# Side-chain swaps in a minibinder against PyrR

The target is the bacterial bifunctional protein PyrR.

Target sequence: MEMEKRTPVLDGQGINTVLIRLAREIIQRHTNLEPLVIIGVHTRGVHLARRLADTIAEINGRAIPTGDIDITLYRDDWTKIGYSPVVQSTQIGFPIDDKTVILVDDVLFTGRTTRAALDALTDFGRPAKVELAVLVDREGMRELPIQADYVGMFVKTDKAEMVNVLLSETDGEDAVVVNTP

Starting binder: HEETFEELKKEIEEAIKEFEKSGDYEEGMKKFDENLDKLLELINEGKLSPEERKELFSLLAKFFEVIRNH

Predicted starting complex, target first:
Amino acid sequence: MEMEKRTPVLDGQGINTVLIRLAREIIQRHTNLEPLVIIGVHTRGVHLARRLADTIAEINGRAIPTGDIDITLYRDDWTKIGYSPVVQSTQIGFPIDDKTVILVDDVLFTGRTTRAALDALTDFGRPAKVELAVLVDREGMRELPIQADYVGMFVKTDKAEMVNVLLSETDGEDAVVVNTP
Amino acid sequence: HEETFEELKKEIEEAIKEFEKSGDYEEGMKKFDENLDKLLELINEGKLSPEERKELFSLLAKFFEVIRNH
């Protein structure tokens, strides 16, 4: 069996440089950062959210409340394949009522993960607004009417390919790669 | 109208020099964003070798640090 082919698209410097731009875009679109909170979607969106919040704090001098959301129980695709996922903990230690939530994920594919995260958020309050930031948008792959407000990069892929975001926190390296079966 | 490695490198280097003279944070960040977008486009078009990509990202990271420390 031939091994899966891995094509690097972005390295760790690239990810950091893109996160700098995303931080600037968020700051630029919000006159007042006080109602802003950032919530990362487990697992890799959590690490991206923390990096993004740190970058915003460096630029603007203001710490942004950051939380985690685990959507494992909100995704029906796990149950149909008999998979027993490791459940991560949702940690939102601040009120979200009337806040602007920046929801952060690594890859926007069909939009189904985003919908699950939006559903999960309703358990924690009623934000005034939710915006979506993703490191990678897989162009042309949406199955729901969902788009991100902040996109790190667009990647065109074939249906059989996968885009994987690798982060030092979980994978021992920073990279965006396209895997071809 | 494709950007090349040498052309983009020169644009970023000029943007750094212009920022060092002006100290204009808003214009500096605008130039940083413009050049990052060009770099990402060249990467998606397959126009850059891995070494060229690394060099341009390193140069942009340096530009951002110059802007931040001004």
């Amino acid at each position: 069996m031939e091994m899966e082919k891995r094509t690097p698209v972005l390295d760790g410097q690239g990810i950091n440089t893109v996160l700098i731009r995303l931080a600037r875009e968020i700051i630029q679109r919000h006159t007042n950062l006080e109602p802003l909170v950032i919530i990362g979607v487990h697992t890799r969106g959590v690490h991206l959210a923390r990096r993004l919040a740190d970058t915003i704090a460096e630029i603007n001098g203001r710490a942004i409340p950051t939380g985690d959301i685990d959507i494992t129980l909100y995704r029906d695709d796990w149950t149909k394949i008999g998979y027993s996922p490791v459940v991560q903990s949702t940690q939102i230690g601040f009120p979200i009522d009337d806040k602007t939530v920046i929801l952060v994920d690594d890859v926007l594919f069909t939009g189904r993960t985003t919908r699950a995260a939006l559903d999960a958020l309703t358990d924690f309050g009623r934000p005034a607004k939710v915006e979506l930031a993703v490191l990678v948008d897989r162009e042309g792959m949406r199955e729901l009417p969902i788009q991100a407000d902040y996109v790190g990069m667009f990647v065109k892929t074939d249906k059989a390919e996968m885009v994987n975001v690798l982060l030092s926190e979980t994978d021992g390296e920073d990279a965006v790669v396209v895997n071809t079966p | 109208h494709e950007e090349t490695f040498e052309e983009l490198k020169k644009e970023i280097e000029e943007a750094i020099k212009e920022f060092e003279k002006s100290g204009d944070y808003e214009e500096g960040m605008k130039k940083f964003d413009e050049n990052l977008d060009k770099l990402l486009e060249l990467i998606n078009e397959g126009k850059l070798s891995p070494e060229e990509r690394k060099e341009l990202f390193s140069l942009l990271a340096k530009f951002f640090e110059v802007i931040r420390n001004h």

Every structure and binding outcome here is computed, and none is measured.

## L36R and F64W

Provided L36R and F64W are present, the binder's hold is predicted to loosen sharply. Originally, L36 on binder helix 2 rests against target T17 and R21, while F64 on helix 3 meets target I20 and I59. The variant finds no reliable binding position. Arginine may be repelled by R21, and tryptophan may be too bulky.

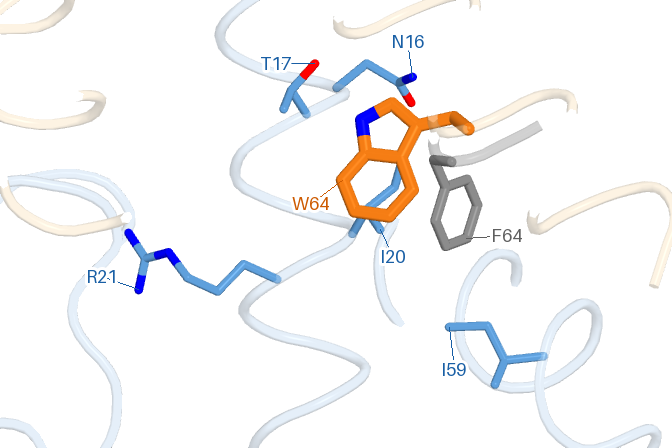
F64W overlaid on the parent's pose, with the old side chain gray, the new one orange, and target N16, T17, I20, R21 and I59 blue. Each close-up shows one of several predicted models, with close polar atoms joined by dashes; the description keeps to bonds found in a majority of the models.

## S49T and R68K

After S49T and R68K, the binder is expected to bind much tighter, and this becomes the parent sequence. Loop position 49 makes no lasting target contact either way, and lysine keeps arginine's salt bridge to target E58. Binder D33 gains a backbone hydrogen bond to target R21, but the swapped residues' own contacts do not explain the gain.

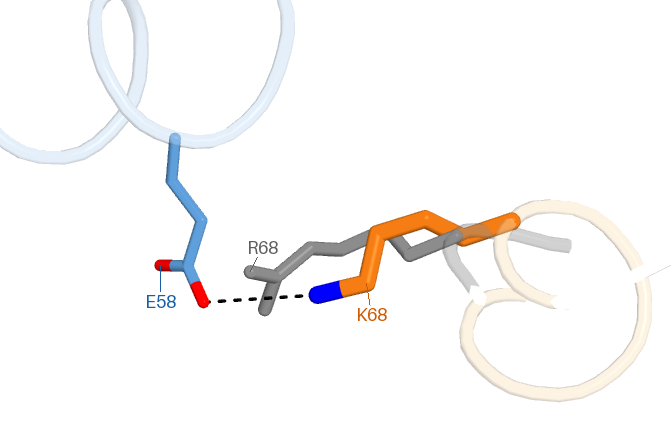
R68K beside target E58.

## D33E, D37E and S58E

Against the parent sequence, D33E with D37E and S58E loses heavily on predicted binding. Binder D33 and D37 normally form salt bridges with target R24 and R21, and binder S58 has a backbone hydrogen bond to target Q13. The variant cannot be placed with confidence. Glutamate keeps aspartate's charge, so the trouble may be its extra length, or the new acid at 58.

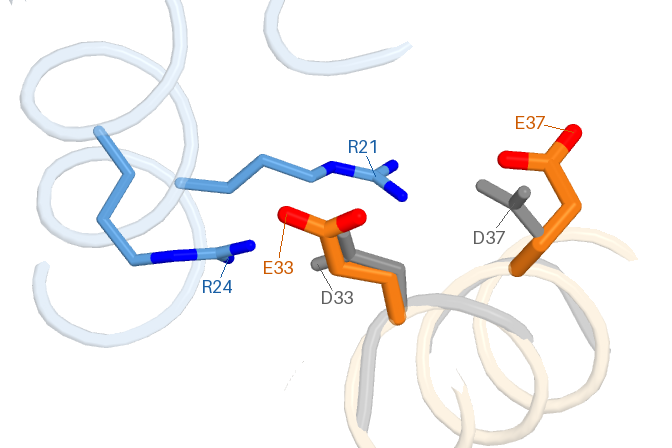
D33E and D37E overlaid on the parent's pose, near target R21 and R24.

## L36S and F64V

With L36S and F64V present, the modelled hold weakens greatly, and no dependable complex emerges. Both side chains shrink. Serine probably cannot cover target T17 and R21 as leucine does, and valine may fall short of target I20 and I59.

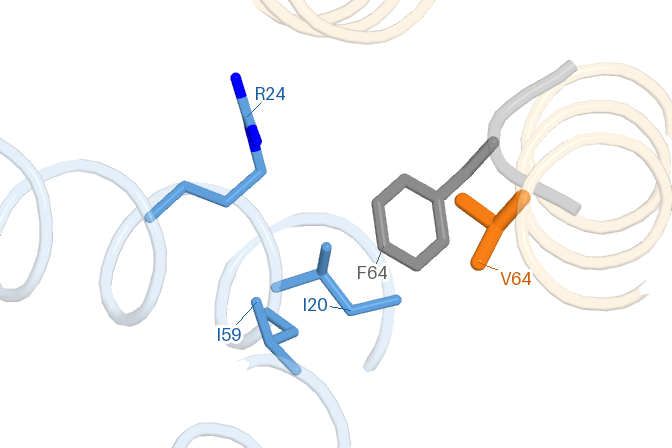
F64V with target I20, R24 and I59.

## R53K, K54G and F57T

After R53K, K54G and F57T, the binder is predicted to bind far more loosely. In the parent, R53 hydrogen-bonds to the backbone of target P8, K54 grazes target D11 and Q13, and F57 lies across target L10, Q13, G14 and T17. The variant's placement is uncertain. Threonine offers much less surface than the ring, and glycine may destabilize helix 3.

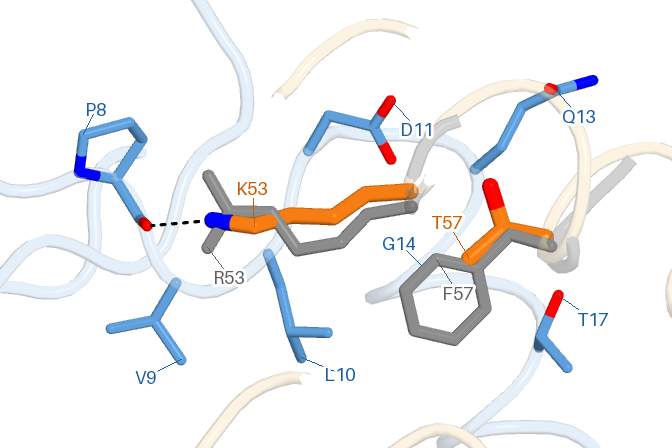
F57T and R53K with target P8, L10, Q13, G14 and T17.

## F57Q, A61D and K68R

Against the parent sequence, the design with F57Q, A61D and K68R is expected to lose badly on binding. It has no convincing docked arrangement. Arginine at 68 pairs with target E58 in the starting binder, so suspicion falls on the other swaps: glutamine replaces a hydrophobic ring, and aspartate puts a charge where alanine fits against target Q13.

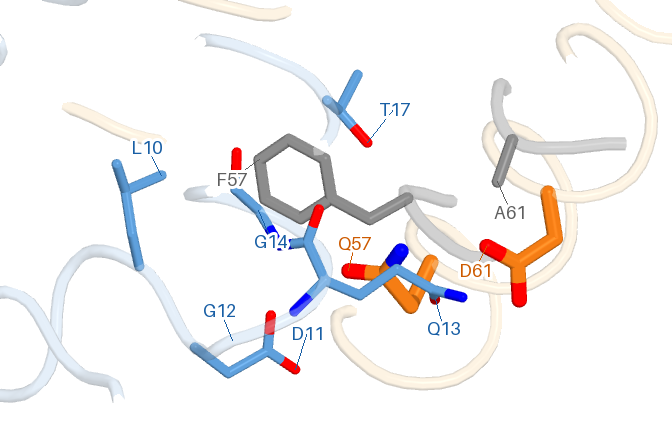
F57Q and A61D overlaid on the parent's pose, near target L10, Q13, G14 and T17.

## K54A, F57D and F64L

Provided K54A, F57D and F64L are present, the computed hold loosens drastically, with no settled binding mode. K54 only brushes the target, so the lost rings seem the likelier cause. Aspartate would be costly to bury over target L10 and G14, and leucine offers less surface to target I20 and I59.

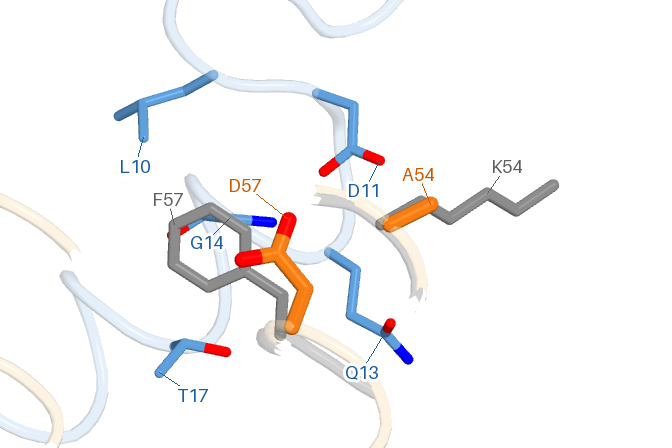
F57D and K54A overlaid on the parent's pose, near target L10, D11, Q13, G14 and T17.

## L40D and F64Y

After L40D and F64Y, predicted binding is much weaker, and the binder's position is unresolved. L40 ordinarily nestles against target V18 and M153, nonpolar neighbors that cannot compensate a carboxylate for losing its water. That looks more disruptive than adding a hydroxyl to the ring near target I20, though this design does not separate the two.

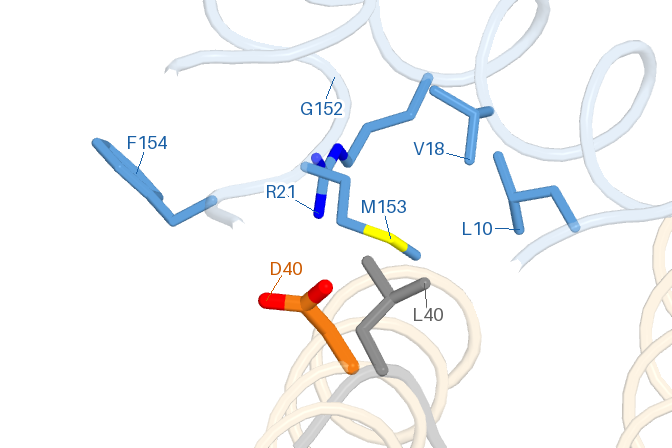
L40D among target L10, V18, R21 and M153.

## R53G, F57K and A61T

Compared with the parent sequence, R53G with F57K and A61T loses by a wide margin on modelled binding. No trustworthy complex is found. Glycine has no side chain to reach target P8, lysine is probably a poor substitute for a flat ring over target G14, and branched threonine may crowd target Q13.

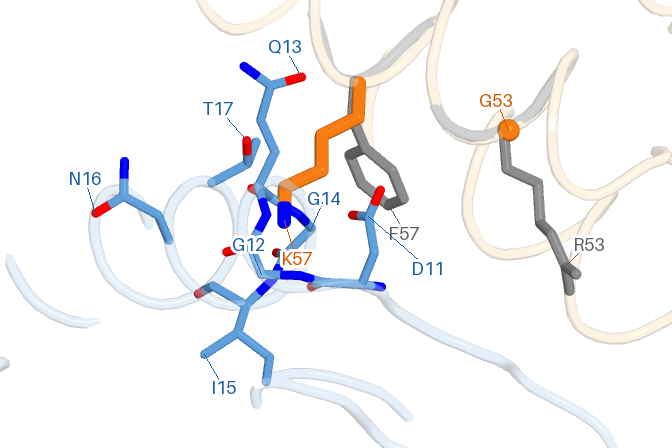
F57K and R53G overlaid on the parent's pose, along target D11 through T17.

## M29A and K68E

With M29A and K68E in place, the binder's hold is expected to slacken greatly. Methionine lies against target R24, which alanine hardly reaches. E68 touches target I59 but gives up the salt bridge to target E58, and binder D33 loses its backbone hydrogen bond to target R21. Reduced packing and repulsion between the glutamates could both contribute.

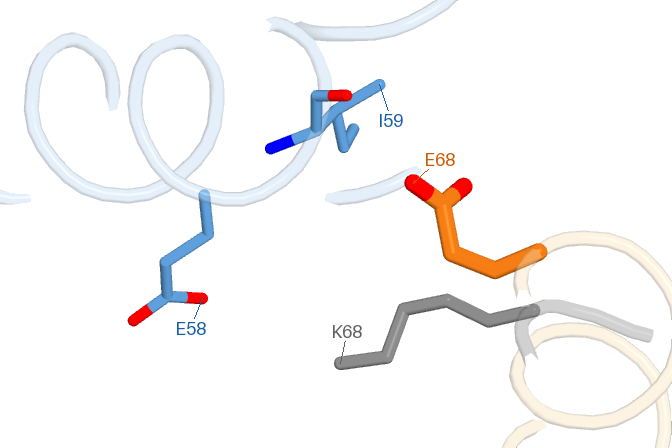
K68E beside target E58 and I59.

## F32M and A61I

After F32M and A61I, the binder is computed to bind far more loosely. F32 leans on target T17, whereas M32 just skims target I20. I61 still meets target Q13, but the binder shifts on the target. Either losing the rigid ring or adding bulk at 61 might unseat the helices.

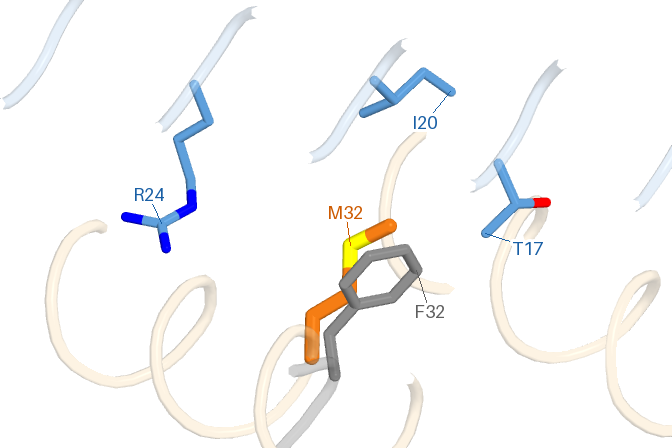
F32M with target T17, I20 and R24.

## M29F and F64Y

Against the parent sequence, M29F with F64Y wins on predicted binding, and both swaps carry forward. F29 keeps the contact with target R24, where an aromatic face could suit the guanidinium group. Y64 stays on target I20 but leaves I59. Neither swap can take sole credit, although tyrosine's acceptance here points to L40D as the problem in the earlier pairing.

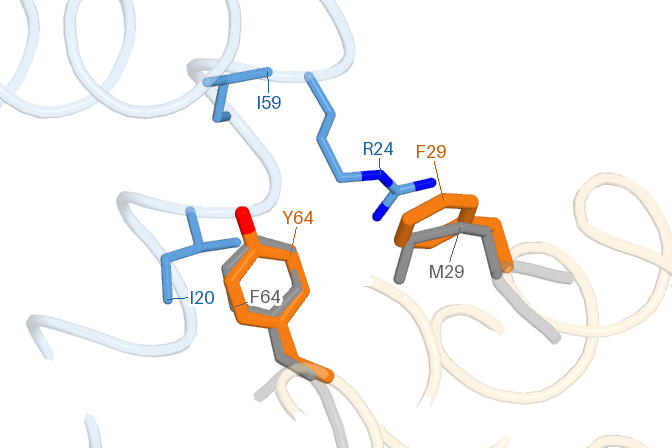
F64Y and M29F with target I20, R24 and I59.

## L36I and I43E

Provided L36I and I43E are present, the predicted hold loosens severely, leaving no well-defined complex. I43 normally covers target V9 and M153, a greasy patch that probably disfavors glutamate. Isoleucine at 36 stays hydrophobic, but branching closer to the backbone may alter its fit against target T17 and R21.

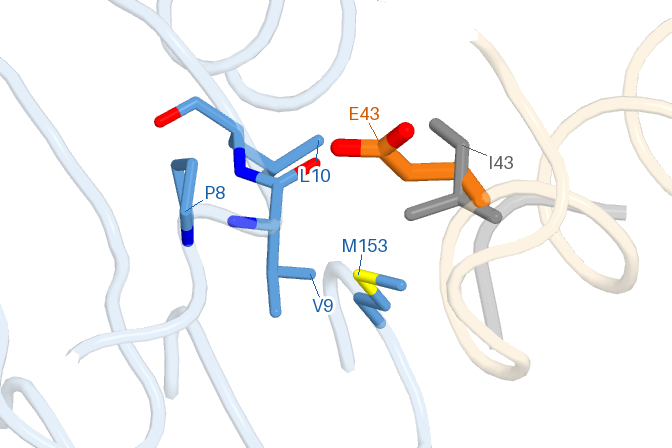
I43E overlaid on the parent's pose, near target P8, V9, L10 and M153.

## Y25K, E26K and R53M

After Y25K, E26K and R53M, the binder is expected to bind tighter, and all three join the parent sequence. Position 53 trades a hydrogen bond to the backbone of target P8 for hydrophobic contact with target V9. Binder K68 regains its salt bridge to target E58, absent in the preceding parent, while L40 loses target V18 and F57 loses target T17.

Methionine plausibly suits the nonpolar V9. Positions 25 and 26 have no persistent target contact before or after, but an indirect effect of their added positive charge remains possible.

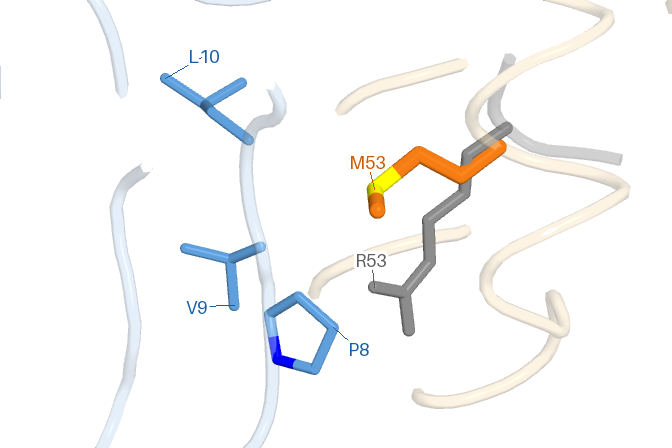
R53M beside target P8, V9 and L10.

## K54H and K68V

Against the parent sequence, K54H with K68V roughly ties on predicted binding and is not kept. Histidine turns a glancing contact with target D11 into a hydrogen bond, and binder F57 recovers target T17. Valine drops the salt bridge to target E58 without making a stable contact of its own. The gains and loss may cancel, or each may matter little.

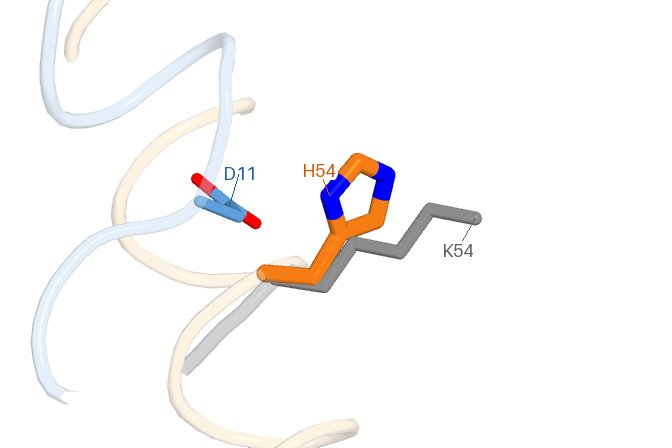
K54H beside target D11.

## L36N and Y64F

With L36N and Y64F present, the modelled hold is much looser. N36 hydrogen-bonds to the backbone of target T17, replacing leucine's packing against T17 and R21. F64 reaches target I59 again, and binder F32, L40 and F57 pick up target I20, V18 and T17, respectively. However, binder D33 lets go of target R21, and M53 of target V9.

Since earlier parents accommodate F64, asparagine is the stronger suspect. Its hydrogen bond may not repay the cost of burying a polar group.

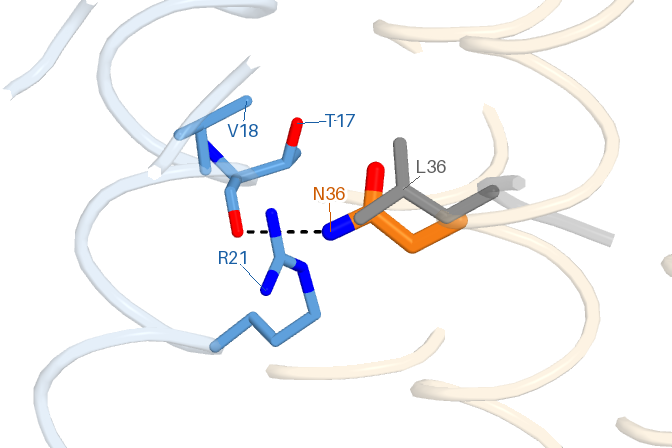
L36N with target T17, V18 and R21.

## L36E, L40V and F57S

After L36E, L40V and F57S, binding is predicted to be far weaker, with no credible docking position. Glutamate might look like a partner for target R21, but it replaces a leucine that also covers target T17. Valine shortens the reach toward target M153, and serine removes the ring over target L10, Q13 and G14. Together they probably strip away too much hydrophobic surface.

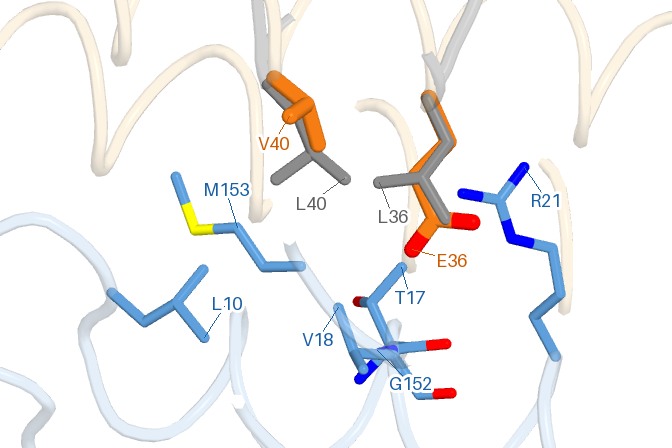
L40V and L36E overlaid on the parent's pose, near target T17, V18, R21 and M153.

## F32S, M53A and F57Y

Against the parent sequence, F32S with M53A and F57Y loses heavily on computed binding. S32 and A53 no longer hold target T17 and V9, and binder K68 loses its pairing with target E58, although Y64 gains target R24. Y57 keeps phenylalanine's contacts and adds target T17, so the two truncations seem more likely to be responsible.

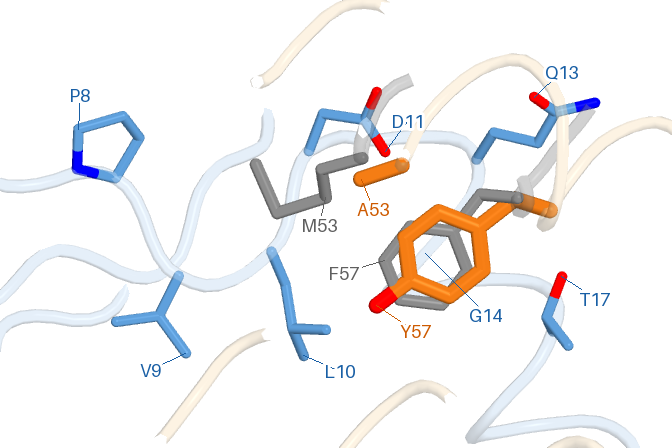
F57Y and M53A with target V9, L10, Q13, G14 and T17.

## The resulting binder and what PyrR favors

The best design carries Y25K, E26K, M29F, S49T, R53M, F64Y and R68K. It has a confidently modelled interface and is predicted to bind far better than the starting binder.

Final sequence: HEETFEELKKEIEEAIKEFEKSGDKKEGFKKFDENLDKLLELINEGKLTPEEMKELFSLLAKFYEVIKNH

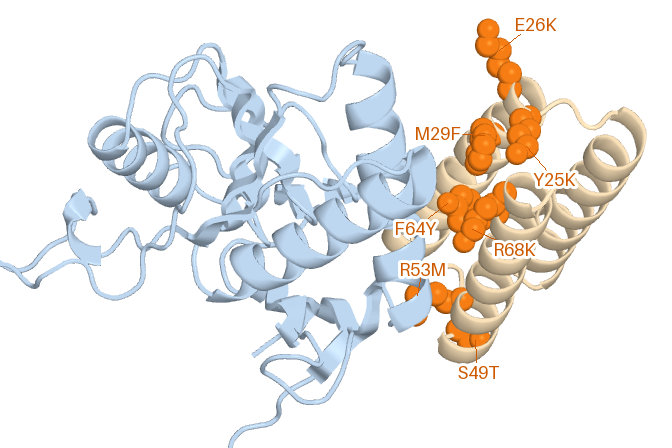
The final complex, with the target pale blue, the binder pale orange, and side chains that differ from the start as orange spheres.

The predictions favor a hydrophobic face spanning binder helices 2 and 3. On helix 2, F32 and L36 cover target T17, with L36 also against target R21, while L40 and I43 meet target M153. On helix 3, F57 lays a ring over target L10, Q13 and G14, small A61 fits beside Q13, and phenylalanine or tyrosine at 64 covers target I20. The best design extends this face with F29 on target R24 and M53 on target V9.

Beside that face, the predictions favor aspartates at binder 33 and 37 for target R24 and R21. Lysine at 68 complements target E58, though that pairing appears dispensable alongside K54H.

Designs fare poorly in the predictions when they put charged or small polar residues at binder 36, 40, 43 or 57, shrink 29, 32 or 64, enlarge 61, lengthen the aspartates, or place an acid at 68. Because every design combines swaps, these preferences for individual positions remain inferences.